# Redesigning a minibinder for MraZ

The target was the transcriptional regulator MraZ from Candidatus Cloacimonadota.

Target sequence: MVKSGEKKGESLSLSGCHSHSVDHKGRIFIPSKLRKKVIDKNKRTVAVTRGFDKCLSIYSLTVWKEFEGKLLALPQSKRKNRFIVRYFLENKEEVEVDSQGRIKIPQHLLDYAVIEKEVIIAGVLNRIEVWNPEIHKKEIEGMESIKDEILESLEI

Starting binder: MSVEEAKEILKEMFEFLVEKGLDEDSPLGKEILRQMASASSLDEFDDVRNSMSMYAYEELSQEAYEEFFQIVRRLNDVLRSQ

All structures and binding effects here were computed rather than measured.

1. The first design changed binder methionine 54 to tyrosine and glutamate 66 to leucine. Its predicted affinity stayed about level with the starting binder's. In the third helix, Met54 had rested against the target's Gln100. The tyrosine met Phe29 and Arg102 instead, while binder Asn50 lost touch with Arg102, suggesting an even trade. Position 66 had no lasting target contact either way. Neither replacement was kept.

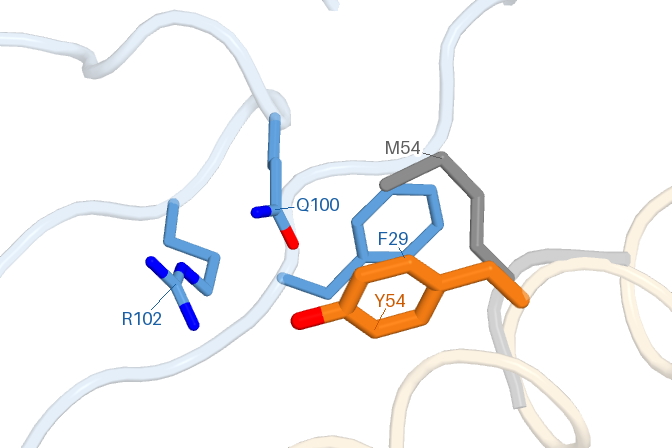
Methionine 54 to tyrosine, with the old side chain gray, the new one orange and target Phe29, Gln100 and Arg102 blue. These views use one predicted model apiece and draw its polar contacts as dashes; some don't hold up in repeat predictions, and the text doesn't count them.

2. Changing arginine 49 to proline and glutamate 63 to methionine was a large step backward in predicted binding. Arg49 had lain against the target's Ser21, while Glu63 had no regular partner there. The variant could not be placed reliably on the target and was dropped. Proline disrupts helical hydrogen bonding, making it the likelier culprit, though it was not tested alone.

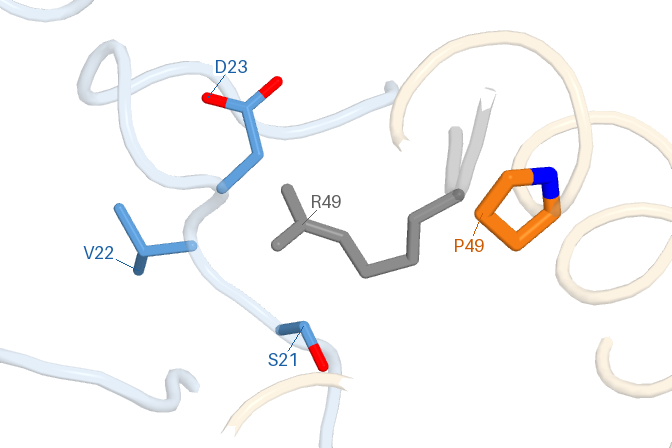
Arginine 49 to proline, near target Ser21, Val22 and Asp23.

3. The computed outcome for leucine 42 to valine, compared with the starting binder, was a wash. The smaller side chain still reached the target's His24, so leucine's extra length seemed dispensable. Binder Gln62 picked up a contact with target His18, to no evident benefit. Leu42 stayed.

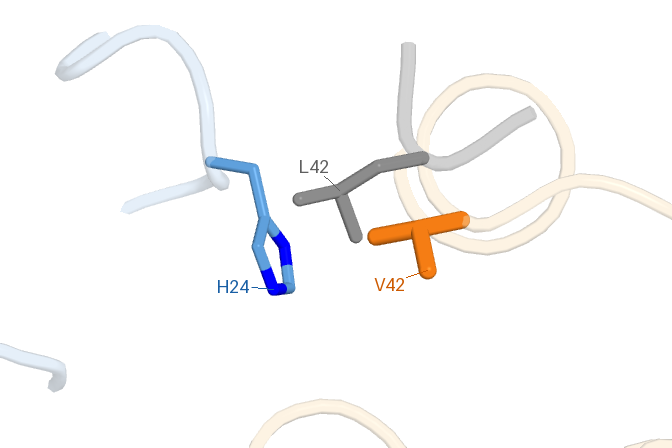
Leucine 42 to valine, beside target His24.

4. With methionine 54 changed to glutamate, the binder was expected to hold the target more tightly than the starting design. Where methionine had touched Gln100, glutamate lay against the target's Phe29 and hydrogen-bonded to the backbone of Ser32. The whole binder shifted: its Asp43 formed a salt bridge with target Arg27, and its Gln62 hydrogen-bonded to His18 and the Cys17 backbone. These gains apparently outweighed losing the Asp46 bond to the target's His24 backbone and the Asn50 contact with Arg102. This became the best design so far.

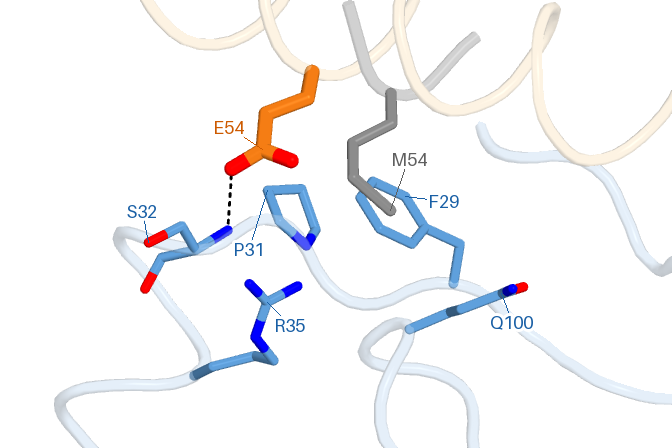
Methionine 54 to glutamate, among target Phe29, Pro31, Ser32, Arg35 and Gln100.

5. Leucine 42 to asparagine, together with asparagine 50 to isoleucine, pointed to a loss of affinity against the best design so far. Ile50 kept its contact with target Phe29 and added Arg102. However, Asn42 no longer stayed against His24, and binder Asp46 lost its hydrogen bond to that histidine. A looser hold on His24 may have outweighed new contacts elsewhere, but the replacements could not be judged separately. Both were discarded.

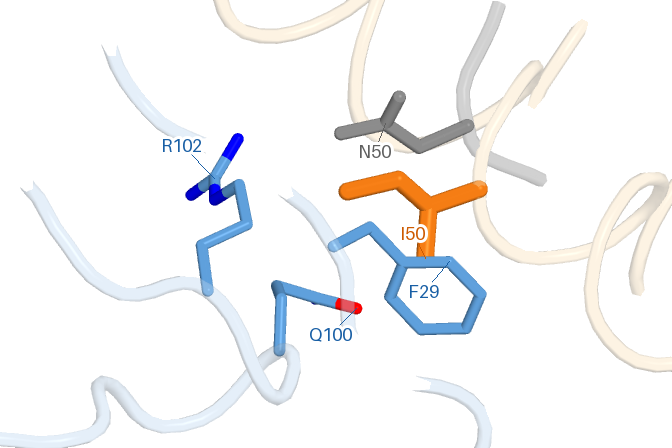
Asparagine 50 to isoleucine, near target Phe29, Gln100 and Arg102.

6. With leucine 42 and arginine 80 both changed to lysine, affinity probably sank below that of the best design so far. Lys42 still met the target's His24. In the fourth helix, Arg80 had hydrogen-bonded to the backbones of target Val22 and Lys117, whereas Lys80 only grazed Lys117. Binder Glu54 also lost its bond to the Ser32 backbone. Arginine's broad, branched tip may suit this backbone better, although either replacement could have contributed. Neither was kept.

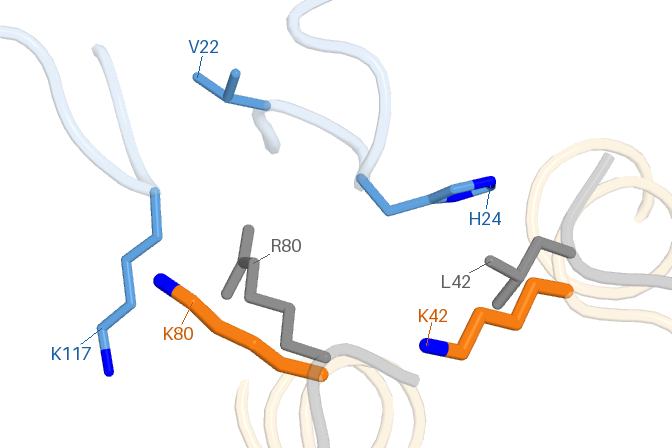
Arginine 80 to lysine and leucine 42 to lysine, with target Val22, His24 and Lys117.

7. In predicted binding, aspartate 46 to asparagine plus glutamate 54 to aspartate fell far behind the best design so far. Asp46 had hydrogen-bonded to target His24 while sitting near the like-charged Asp23, so neutralizing it might have relieved some repulsion. Aspartate at 54, though, may have been too short to reach Ser32. No dependable bound structure emerged to test either idea, and the pair was dropped.

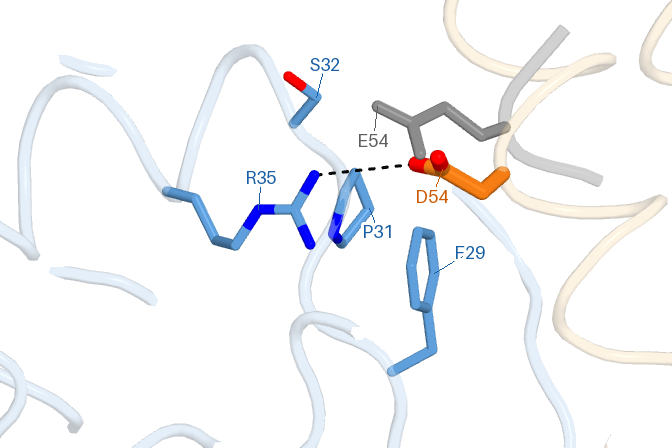
Glutamate 54 to aspartate, near target Phe29, Pro31, Ser32 and Arg35.

8. The modelled outcome for serine 53 to threonine and asparagine 76 to aspartate was a gain over the best design so far. Thr53 brushed the target's His20, where serine had made no lasting contact. Asp76 preserved the hydrogen bond to target Ser21, and binder Arg80 let go of the Val22 backbone. A charged acceptor can strengthen a hydrogen bond, but these contacts did not clearly explain the gain or show which replacement supplied it. Both were carried forward alongside Glu54.

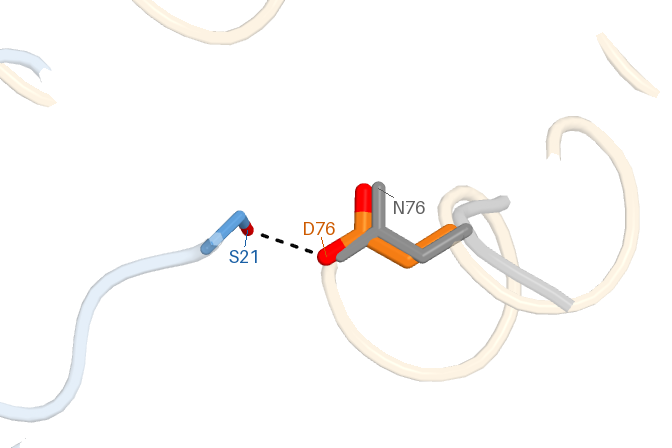
Asparagine 76 to aspartate, beside target Ser21.

9. The binder with arginine 49 changed to glutamine was predicted to bind far less avidly than the best design so far. Glutamine turned a simple contact with target Ser21 into a hydrogen bond, and binder Asp47 and Asn50 found Gln100. Meanwhile, binder Asp43 lost Arg27, Glu54 lost the Ser32 backbone and Tyr57 lost Leu34. The new bonds seemed to come at the cost of how the whole helix sat, and Arg49 was retained.

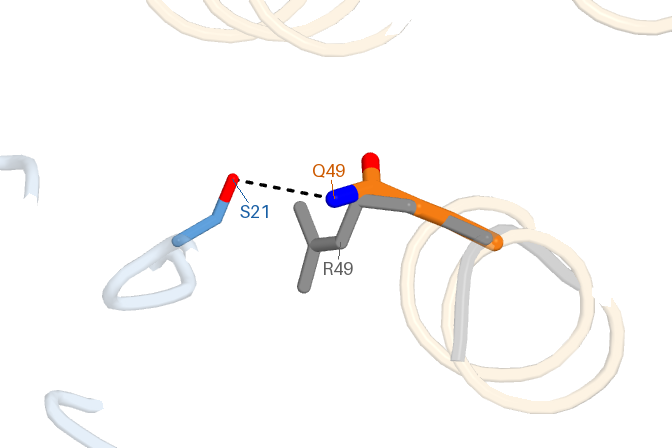
Arginine 49 to glutamine beside target Ser21, with the old binder laid onto the new pose.

10. Aspartate 47 to glutamine looked likely to leave affinity about where it was in the best design so far. A salt bridge with the target's Arg102 gave way to a contact with Gln100. Either the bridge was worth little, as is common when water competes for the charges, or the new contact compensated. Asp47 stayed.

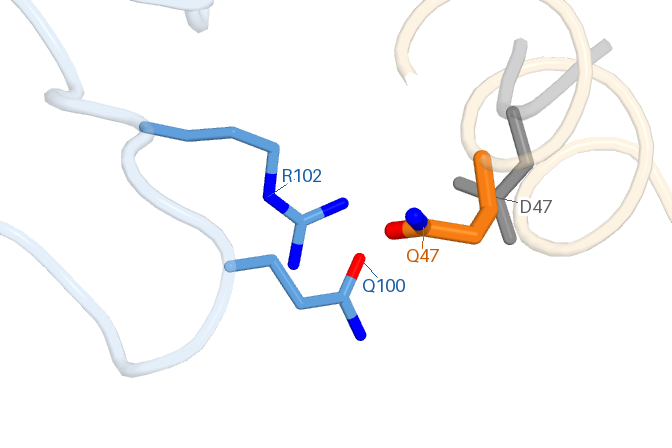
Aspartate 47 to glutamine, with target Gln100 and Arg102.

11. Changing glutamate 54 to isoleucine probably lowered affinity relative to the best design so far. Isoleucine still lay against target Phe29 but could not make glutamate's hydrogen bonds to the Ser32 side chain and backbone. Binder Asp43, Tyr57 and Glu58 also lost contacts with Arg27, Leu34 and Lys33, respectively, and new bonds to target His24 and Gln100 did not compensate. Covering Phe29 was evidently only part of the job, so Glu54 remained.

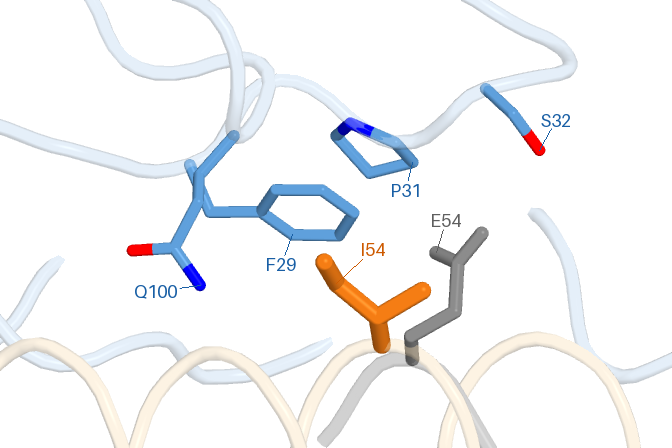
Glutamate 54 to isoleucine, among target Phe29, Pro31, Ser32 and Gln100.

12. Tyrosine 57 to lysine with tyrosine 65 to aspartate was a major predicted setback from the best design so far. Tyr57 had nestled among the target's Leu14, His18, Pro31 and Leu34, while Tyr65 had leaned on His18 and hydrogen-bonded to the Ser19 backbone. Charged side chains were presumably poor substitutes for rings on this partly hydrophobic surface. The variant had no convincing binding position and was discarded.

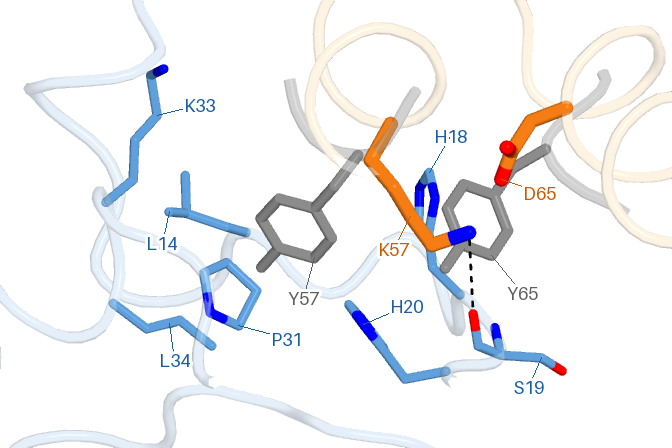
Tyrosine 57 to lysine and tyrosine 65 to aspartate, with target residues including Leu14, His18, Ser19, Pro31 and Leu34.

13. Tyrosine 65 to valine, on its own, gave a large computed loss against the best design so far. Short and lacking a hydroxyl, valine kept neither the contact with target His18 nor the bond to Ser19. Binder Tyr57 took over the Ser19 bond but abandoned Pro31 and Leu34, and binder Gln62 released the Cys17 backbone. One tyrosine apparently could not cover both sites. Tyr65 was kept.

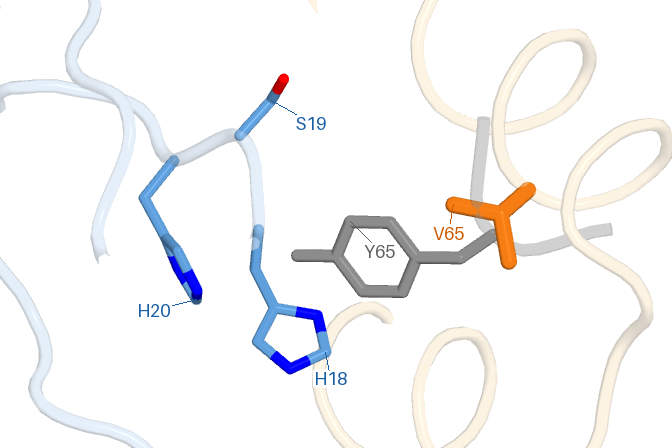
Tyrosine 65 to valine, facing target His18, Ser19 and His20.

14. With glutamate 54 changed to arginine, the binder was expected to bind much more weakly than the best design so far. Like isoleucine, arginine touched target Phe29 but lost the Ser32 hydrogen bonds, and the same contacts with Arg27, Lys33 and Leu34 disappeared. New ones elsewhere did not rescue it. The steeper fall may have reflected a bulky positive side chain in a region that already held the target's Lys33. The replacement was dropped.

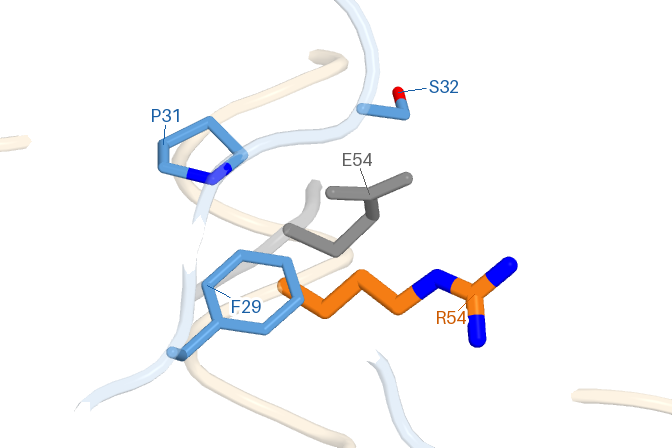
Glutamate 54 to arginine, near target Phe29, Pro31 and Ser32.

15. Leucine 42 to histidine registered as probably neutral for affinity against the best design so far. The new ring lay against the target's His24 as leucine had, while binder Asp46 lost contact with target Asp23. As with valine, the site seemed to accept a different shape. Leu42 stayed.

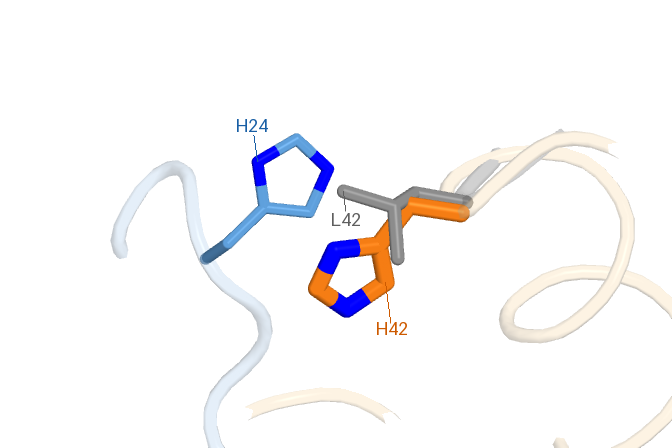
Leucine 42 to histidine, beside target His24.

16. Predicted affinity dropped far below that of the best design so far when tyrosine 65 was changed to glutamine and arginine 80 to leucine. Glutamine had no ring to lay against target His18, and leucine's side chain could not inherit the hydrogen bond to the Lys117 backbone. The complex could not be modelled with confidence. Given the valine result, losing Tyr65 might have been enough, leaving the cost of Leu80 unknown. Neither was kept.

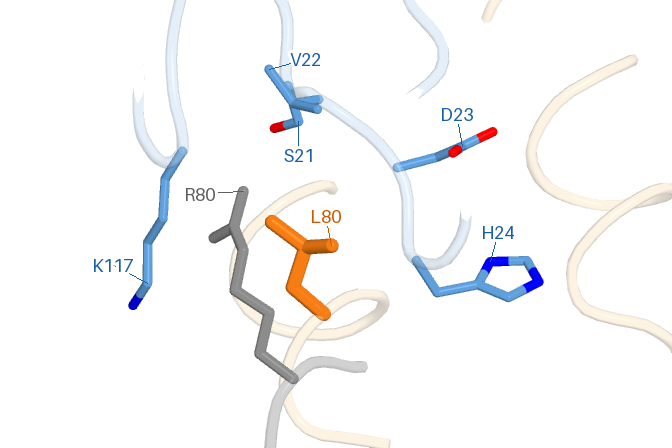
Arginine 80 to leucine, near target Ser21, Val22, Asp23, His24 and Lys117.

17. In modelled binding, tyrosine 65 to tryptophan with arginine 73 to asparagine was a long step back from the best design so far. Tryptophan preserved the target His18 contact and Ser19 bond and also reached His20. Asn73, however, lost the salt bridge to target Glu118 and scarcely reached that residue, while binder Arg49 left Ser21. The broken bridge was a plausible cause, but the bulkier ring could not be ruled out. Both replacements were discarded.

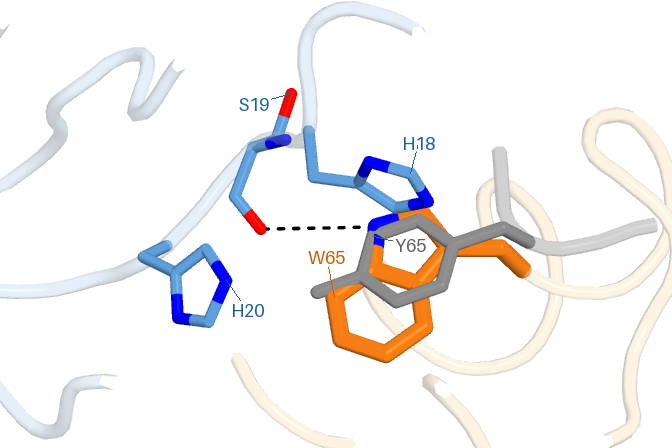
Tyrosine 65 to tryptophan, facing target His18, Ser19 and His20.

The best design overall was design 8, which combined serine 53 to threonine, methionine 54 to glutamate and asparagine 76 to aspartate. It was predicted to bind far better than the starting binder, with a confidently modelled interface.

Final binder: MSVEEAKEILKEMFEFLVEKGLDEDSPLGKEILRQMASASSLDEFDDVRNSMTEYAYEELSQEAYEEFFQIVRRLDDVLRSQ

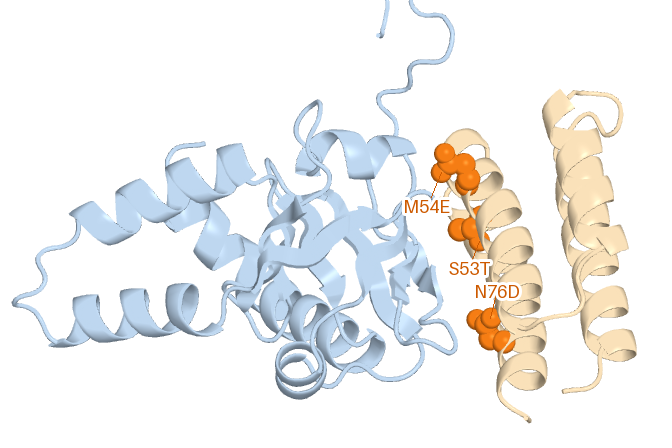
The final complex, with the target pale blue, the binder pale orange and the side chains that differ from the start as orange spheres.

The predictions favored a binder that met MraZ with its third and fourth helices. The clearest preferences were glutamate at binder position 54, lying against target Phe29 and hydrogen-bonding to Ser32; tyrosine at 65, engaging His18 and the Ser19 backbone; and arginine at 49, against Ser21. Thr53 and Asp76 were favored as a pair.

Other binder residues looked worth preserving, though they were only changed in combination: aromatic Tyr57 among target Leu14, His18, Pro31 and Leu34, Asp46 at His24, Arg73 at Glu118 and Arg80 at the Lys117 backbone. There was more freedom at position 42, where valine or histidine could cover His24, and at 47, which accepted glutamine.

The predictions argued against isoleucine or arginine at 54, valine at 65, and glutamine or probably proline at 49. Extra contacts were seldom worth having when they displaced those with the target's Arg27, Ser32 and Leu34.